# Reshaping a minibinder against a halobacterial NAD-binding protein

The starting design is an 89-residue minibinder that lays its third and fourth helices against an NAD-binding protein from Halobacteria, or possibly one domain of that protein. Every structure here is a prediction, and every statement about binding is inferred from those predictions, with nothing measured.

Target sequence: MTRRTILRDTLARTAGPPTLLVVSDSHAGSMLASAFEPTADVRLVTDHRSAAGQLPDGVQVTVGDVTSLETLADAVDADAAVVALRRDRQAVLVTQLLRTHFDLETVVAVLNDPQRREAVADIATTVVCGSTLLATELRREIERSLPAFEPA

Starting binder sequence: DREVIRKLLKIAKGKPTEKNIRKLQKPFKKMPDVSDEIKKLIDLVPEVFKRMKNSGDPTKKEKLRHLFETILYLFDNDDDDDDDRRRRR

Structure prediction before any mutation:
């Protein structure tokens, strides 16, 4: 693969701590925000406070309608964004808003249905299929834990 | 009705003029079986078009084309999400 981790490369190219926007309605967004908090200015946009969980104090949280331009206003000066929403149609909408309204150059979109990948393929910098990643990791765990399923 | 709207989308994609884009606005707002996501994307079209007209940046023209392609894709694939709701009617 000729491209490195696009999100990591983008953050490394900015002077000082880069700004990462995370738009999420699940614990995956909170976990990602916690992972990047030591090295980035993380802004989490979510639809409910319980998703904010046990976040580090340095994570800025906005609670509201994740599909609203007003709620997404912090995107104006973000260096990169991750969209991790449970409903793929909302992920498509938010990705378009970030790319075309806010002019963010680096948007990583998480989709669950691989058939919807084409809806963002030309606008998102990277598309991650959450269902594929989950299935791959589960396969690894089964093969490691159950020798009868190990490939020869 | 869906075929008329689909034709309006294809016309605006192929020839994005202020007139063609304006023709999209009222029909989508009145159509009850179009998802909120598609309606919000349609609302974005006039803004993206204005930026394309005001900029010499060719990436703005590509962003408008991709926006129309996304709208058409979701419009053509909207039926998959509604099958479970037919039982309640």
């Amino acid at each position: 693969m000729t491209r490195r981790t696009i999100l990591r490369d983008t953050l490394a190219r900015t002077a000082g701590p880069p700004t990462l926007l995370v738009v999420s309605d699940s614990h995956a967004g909170s976990m990602l925000a916690s992972a990047f908090e030591p090295t980035a200015d993380v802004r989490l946009v979510t639809d409910h406070r319980s998703a904010a969980g046990q976040l580090p104090d340095g994570v800025q949280v906005t609670v509201g309608d994740v599909t609203s331009l007003e709620t997404l206003a912090d995107a104006v000066d973000a260096d990169a964004a991750v969209v991790a929403l449970r409903r793929d149609r909302q992920a498509v909408l938010v990705t378009q808003l970030l790319r075309t309204h806010f002019d963010l150059e680096t948007v990583v979109a998480v989709l669950n249905d691989p058939q919807r990948r084409e809806a963002v393929a030309d606008i998102a910098t990277t598309v991650v299929c959450g269902s594929t990643l989950l299935a791959t990791e589960l396969r690894r765990e089964i093969e490691r834990s159950l020798p009868a399923f190990e490939p020869a | 009705d869906r075929e008329v709207i689909r034709k309006l989308l294809k016309i605006a994609k192929g020839k994005p003029t202020e007139k063609n884009i304006r023709k999209l606005q009222k029909p989508f707002k009145k159509m009850p079986d179009v998802s909120d996501e598609i309606k919000k994307l349609i609302d974005l079209v006039p803004e993206v078009f204005k930026r394309m007209k005001n900029s010499g940046d060719p990436t703005k023209k590509e962003k408008l084309r991709h926006l129309f392609e996304t709208i058409l894709y979701l419009f053509d694939n909207d039926d998959d999400d509604d099958d479970d709701r037919r039982r309640r009617r």

The binder's third helix runs along a target helix, with Glu37, Lys40, Leu41 and Leu44 covering a stretch from the target's Arg89 to Leu97. Further along, the binder's Glu47 meets the target's His101, and its Arg51, Lys60 and Lys63 form salt bridges with the target's Asp103.

The fourth helix brings the binder's Leu67 and Thr70 to the target's Gln96, while its His66 and Tyr73 reach the target segment from Gln115 to Ile123. An acidic binder loop follows, lying beside the target's Arg89 and Arg116.

## Arginine 51 to leucine

Suppose the binder's arginine 51 becomes leucine. Is it then a poorer binder? Yes, a much poorer one by prediction.

Arg51 hydrogen-bonds to the backbone of the target's Thr100 and His101, rests against His101 and pairs with Asp103. Leucine offers neither the charge nor the hydrogen bonds, which probably explains why the variant has no reliable modelled placement.

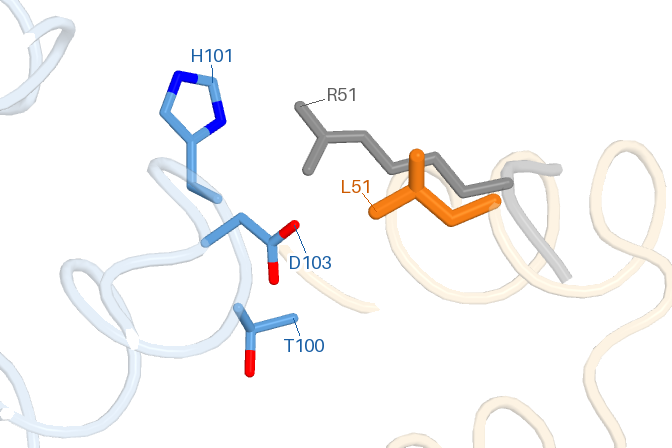
Arginine 51 to leucine near the target's Thr100, His101 and Asp103, with the old side chain gray, the new one orange and target residues blue. Throughout, dashed lines are the polar contacts of just the one model drawn; the description keeps to bonds found in a majority of the models.

## Serine 35 to arginine

What verdict does serine 35 to arginine earn? Strongly unfavourable, as predicted binding falls steeply.

The binder's Ser35 sits in a loop and only grazes the target's Arg89. With arginine there, the complex cannot be modelled with confidence. A long, positive side chain may crowd or repel the target's own arginine.

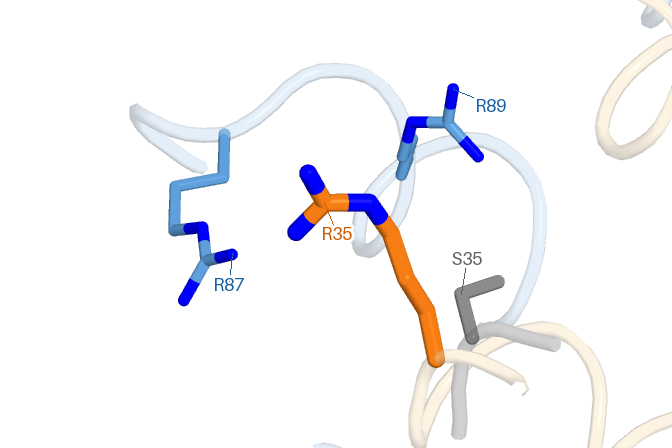
Serine 35 to arginine, shown with the target's Arg87 and Arg89.

## Aspartate 78 to proline

Would the aspartate 78 to proline variant bind more weakly than the best design so far, or more strongly? More strongly, the prediction says.

In the binder's acidic loop, Asp78 holds the target's Arg89 through a salt bridge, packing and a backbone hydrogen bond. Proline hardly reaches it, and other contacts go too, including the salt bridge from the binder's Asp81 to Arg89. Meanwhile, the binder's Leu44 and Val48 settle against the target's His101 and Thr100, respectively.

Proline restricts the backbone, so it may shape the loop in a way that seats the third helix better. Pro78 is carried forward.

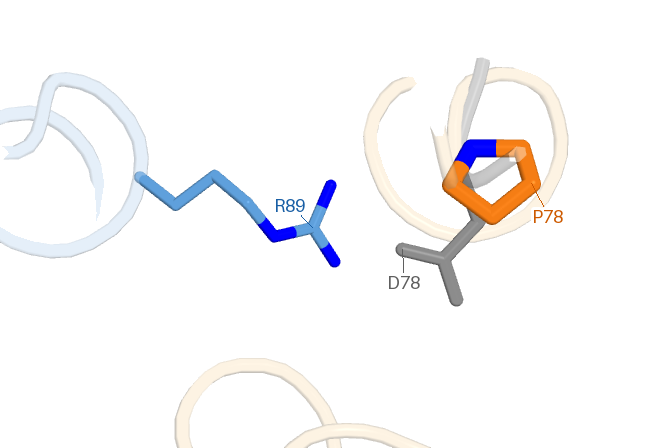
Aspartate 78 to proline beside the target's Arg89.

## Leucine 41 to valine

Can the leucine 41 to valine variant out-bind the best design so far? No, it is predicted to fall far short.

Leu41, on the binder's third helix, lies against the target's Leu93 and Gln96. Valine is also hydrophobic, but it is shorter and less suited to a helix. No dependable bound arrangement emerges, perhaps because valine cannot fill the same space.

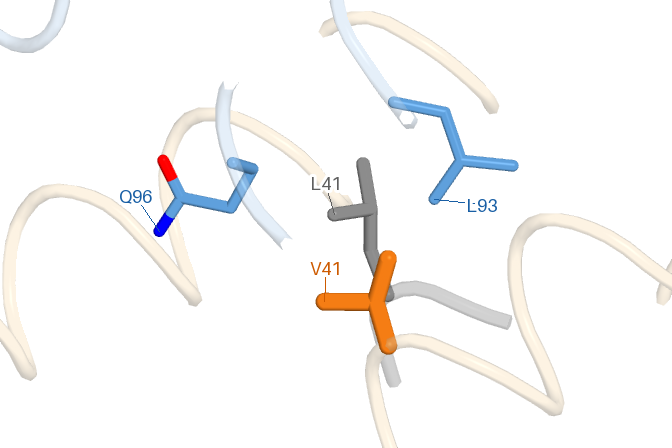
Leucine 41 to valine with the target's Leu93 and Gln96.

## Leucine 67 to threonine

If leucine 67 becomes threonine, does binding suffer? Yes, the variant is expected to be a poorer binder.

The binder's Leu67 leans on the target's Gln96, and threonine replaces that packing with a hydrogen bond to the same residue. In these surroundings, the bond apparently does not repay the lost nonpolar contact. Leucine stays for now.

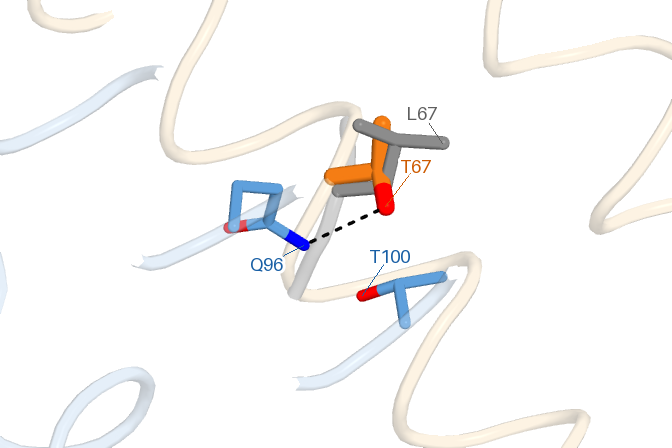
Leucine 67 to threonine near the target's Gln96 and Thr100.

## Glutamate 37 to glutamine

How should glutamate 37 to glutamine be judged? Very unfavourably, with a large drop in computed binding.

The binder's Glu37 lies across the target's Arg89, Gln90 and Leu93, whereas glutamine keeps only the Leu93 contact. The two side chains are nearly the same shape, so the missing negative charge beside Arg89 is the likely cause.

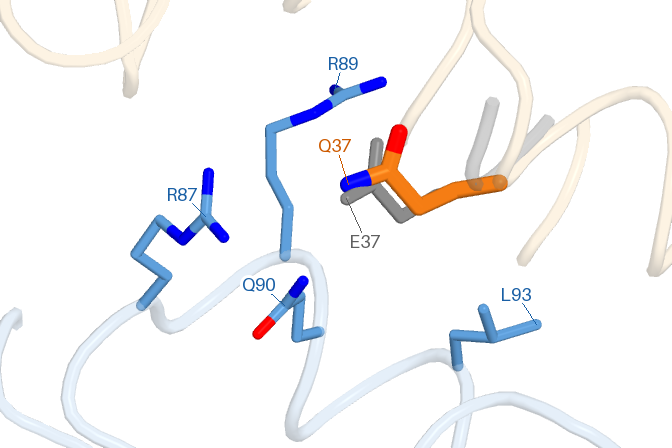
Glutamate 37 to glutamine among the target's Arg87, Arg89, Gln90 and Leu93.

## Arginine 87 to alanine

Does changing the binder's arginine 87 to alanine make binding weaker or stronger? Probably neither, as the predictions are roughly equal.

This position is in the binder's fifth helix, where neither side chain keeps steady contact with the target. Elsewhere, the binder's Leu44 picks up the target's Thr100 and its His66 makes a backbone hydrogen bond with the target's Gln96, to no clear benefit. The mutation is not kept.

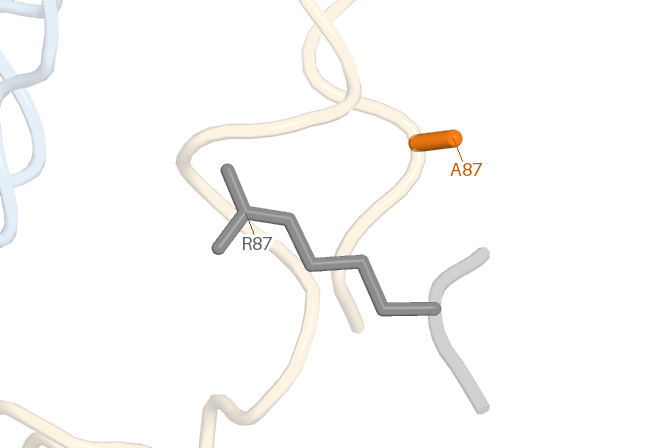
The binder's arginine 87 to alanine, with the old binder laid onto the new pose and no target residue near enough to draw.

## Glutamate 69 to arginine

Can glutamate 69 to arginine improve on the best design so far? No, its modelled binding falls short.

The binder's Glu69, on the fourth helix, sits close to the like-charged target Asp122. Arginine turns this into a salt bridge, and the binder's Leu44 and Asp79 gain packing on the target's Thr100 and Arg89. These changes look helpful, so the contacts do not explain the loss.

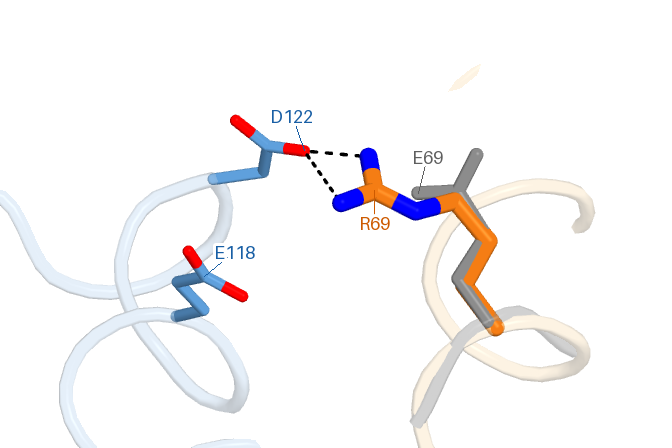
Glutamate 69 to arginine with the target's Glu118 and Asp122.

## Leucine 44 to tyrosine

Suppose tyrosine takes the place of leucine 44. Is the binder worse off? Yes, much worse in the prediction.

The binder's Leu44 rests on the target's His101. Tyrosine spreads over the target's Leu97, Thr100 and His101, hydrogen-bonding to Thr100 and the His101 backbone, but the binder's Val48 loses its hold on Thr100. The ring may wedge the helices apart, though the contacts alone hardly account for so large a drop.

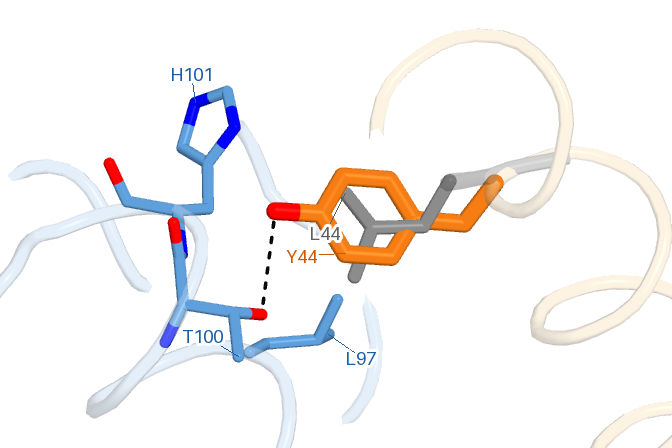
Leucine 44 to tyrosine against the target's Leu97, Thr100 and His101.

## Glutamate 37 to leucine

What is the verdict on glutamate 37 to leucine? Strongly unfavourable, since expected binding drops sharply.

Leucine might seem to suit the target's Leu93, but the binder's Glu37 also lies against the target's polar Arg89 and Gln90, and the variant finds no convincing position. Both this and the glutamine replacement remove the negative charge, which strengthens the inference that it matters.

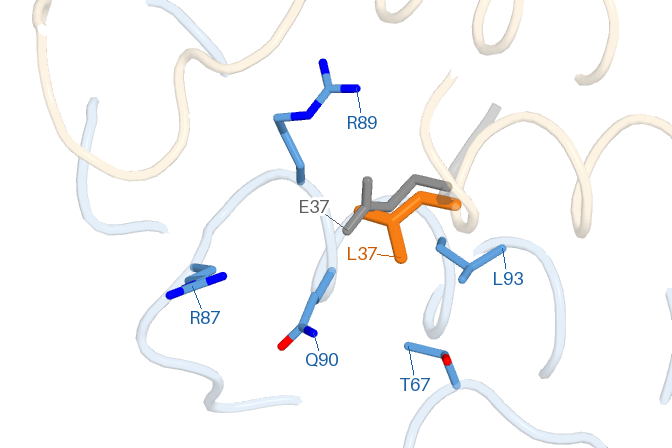
Glutamate 37 to leucine near the target's Thr67, Arg87, Arg89, Gln90 and Leu93.

## Threonine 70 to phenylalanine and aspartate 79 to tryptophan

Would threonine 70 to phenylalanine, together with aspartate 79 to tryptophan, weaken binding or strengthen it? The prediction is that they weaken it greatly.

The binder's Thr70 hydrogen-bonds to the target's Gln96, while its Asp79 just brushes the target's Arg116. With both aromatics present, the binder's placement becomes uncertain. Crowding, the lost hydrogen bond or the lost charge could be responsible, and neither mutation can be singled out.

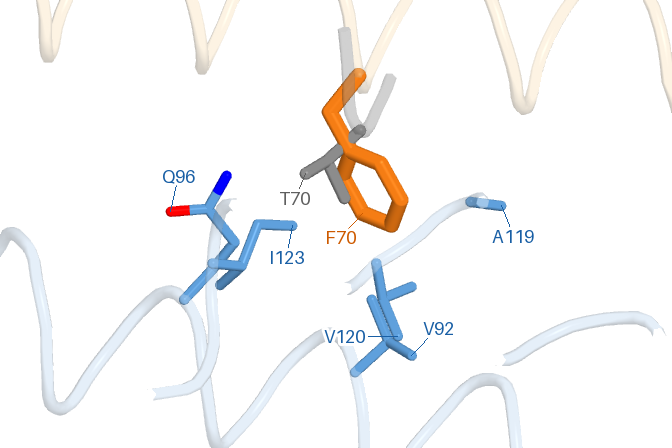
Threonine 70 to phenylalanine among the target's Val92, Gln96, Ala119, Val120 and Ile123.

## Arginine 51 to glutamine and lysine 63 to leucine

Can a variant with arginine 51 to glutamine and lysine 63 to leucine beat the best design so far? No, it is computed to bind less well.

Both original binder residues form salt bridges with the target's Asp103 and hydrogen bonds to the target backbone just before it. Gln51 merely skims the target's Thr100, and Leu63 only grazes its Arg99, Thr100 and Ile123. Losing these polar links probably outweighs removing the like-charge approach of Lys63 to Arg99, though each mutation's share is unknown.

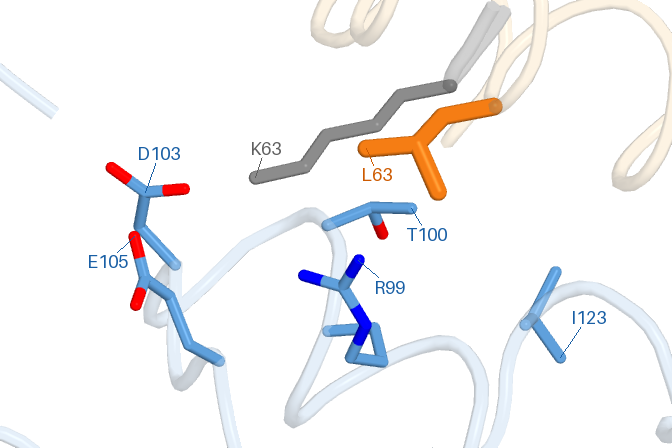
Lysine 63 to leucine with the target's Arg99, Thr100, Asp103, Glu105 and Ile123.

## Leucine 41 to phenylalanine and tyrosine 73 to arginine

Suppose leucine 41 becomes phenylalanine and tyrosine 73 becomes arginine. Does this make a poorer binder? Yes, a far poorer one as modelled.

The binder's Leu41 fits against the target's Leu93 and Gln96, and its Tyr73 against the target's Arg116 and Ala119. The variant yields no trustworthy complex. Phenylalanine may be too bulky, or the new arginine may repel Arg116, but the pair cannot tell these apart.

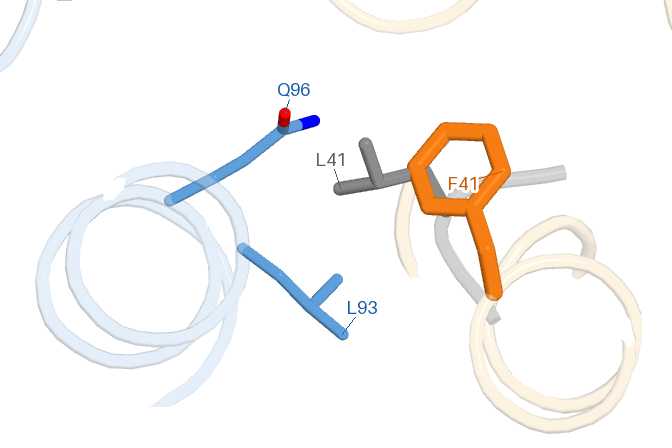
Leucine 41 to phenylalanine beside the target's Leu93 and Gln96.

## Glutamate 47 to threonine and arginine 51 to asparagine

What verdict suits glutamate 47 to threonine combined with arginine 51 to asparagine? Unfavourable, because predicted binding goes down.

The binder's Glu47 hydrogen-bonds to the target's His101, next to the links Arg51 makes with the target's Thr100, His101 and Asp103. Neither shorter replacement keeps a lasting contact, and the binder's Asp80 comes near the like-charged target Asp113. Lost reach is a plausible cause, though it cannot be assigned to one position.

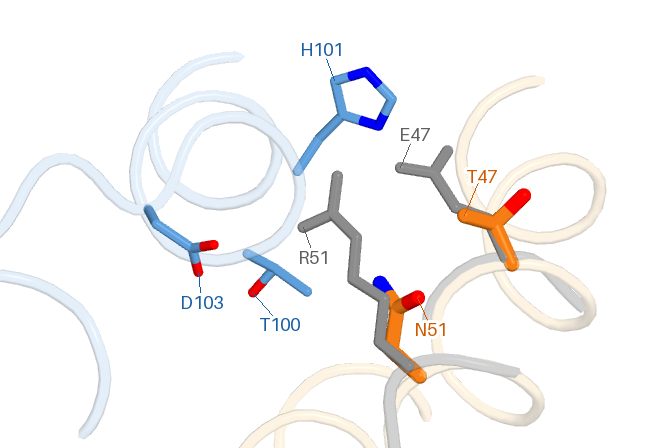
Arginine 51 to asparagine and glutamate 47 to threonine near the target's Thr100, His101 and Asp103.

## Histidine 66 to serine and leucine 67 to threonine

With histidine 66 to serine and leucine 67 to threonine, is binding weaker or stronger? Stronger, going by the prediction.

The binder's His66 lies against the target's Asp122 and Ile123, and its Leu67 against the target's Gln96. Ser66 and Thr67 both hydrogen-bond to Gln96 instead, while the binder's Leu44 shifts from the target's His101 to Leu97.

Thr67 alone was unfavourable on the same background, so adding Ser66 makes the difference, although serine is not tested by itself. The smaller side chain may let the helix settle where both hydroxyls suit the glutamine's amide. Both mutations are carried forward.

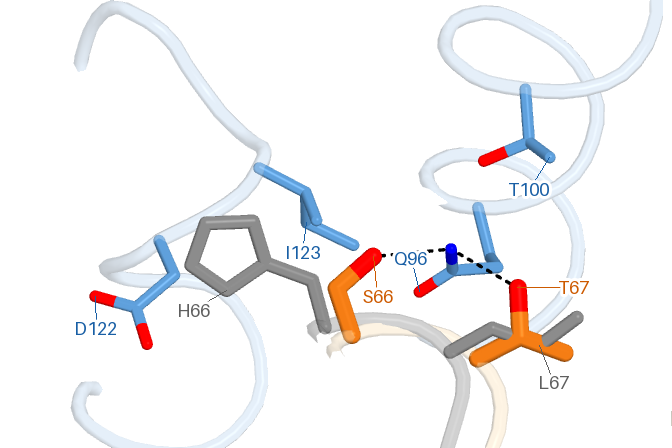
Histidine 66 to serine and leucine 67 to threonine with the target's Gln96, Thr100, Asp122 and Ile123.

## Lysine 60 to tyrosine

Can the lysine 60 to tyrosine variant out-bind the best design so far? Yes, it is predicted to.

The binder's Lys60 forms a salt bridge with the target's Asp103, whereas tyrosine hydrogen-bonds to that residue and packs against it. The binder's Arg51 and Lys63 still supply positive charge there, so added surface may be worth more than another charge. The gain comes even though the binder's Tyr73 leaves the target's Arg116 and its Arg88 approaches the target's Arg87. Tyr60 is kept.

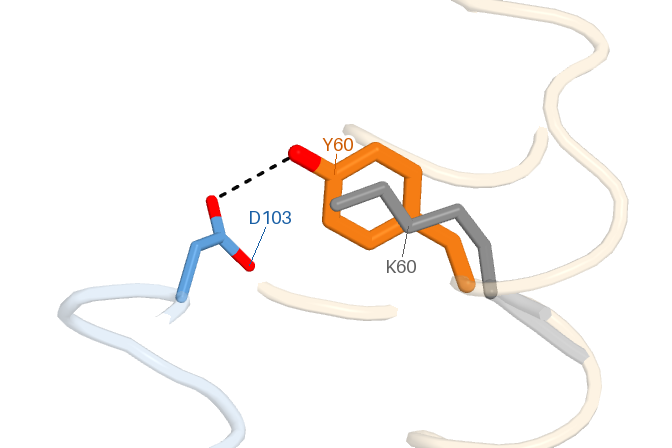
Lysine 60 to tyrosine beside the target's Asp103.

## The final design and what the target wants

The best design overall combines aspartate 78 to proline, histidine 66 to serine, leucine 67 to threonine and lysine 60 to tyrosine. It is predicted to bind far better than the start, with a confidently modelled interface.

Final binder sequence: DREVIRKLLKIAKGKPTEKNIRKLQKPFKKMPDVSDEIKKLIDLVPEVFKRMKNSGDPTYKEKLRSTFETILYLFDNPDDDDDDRRRRR

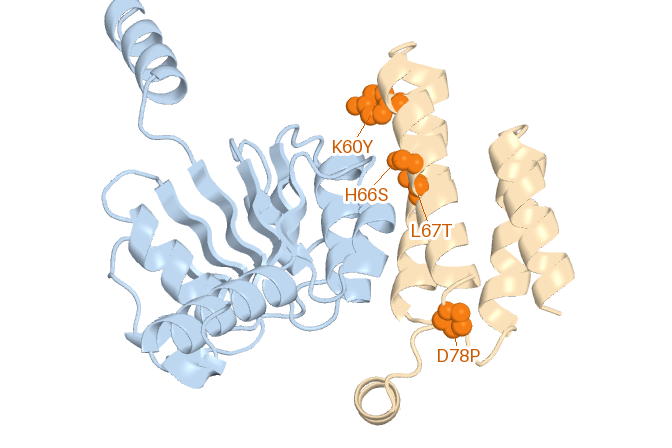
The whole final complex, with the target pale blue, the binder pale orange and the side chains that differ from the start as orange spheres.

On the binder's third helix, the predictions favor glutamate at 37, which in the final design forms a salt bridge with the target's Arg89. They favor leucines at 41 and 44 to cover the target surface from Leu93 to His101, and a long, positive arginine at 51 to reach its backbone and Asp103.

On the fourth helix, they favor tyrosine at 60 against the target's Asp103, with Lys63 alongside. Small hydroxyl side chains at 66 and 67, introduced together, join Thr70 around the target's Gln96. Proline is preferred to aspartate at 78 in the following loop.

The predictions argue against arginine at binder positions 35 or 69, an uncharged residue at 37, valine at 41, tyrosine at 44 and giving up Arg51. An added salt bridge or hydrogen bond is no guarantee of better modelled binding, so each is best judged together with its neighbours.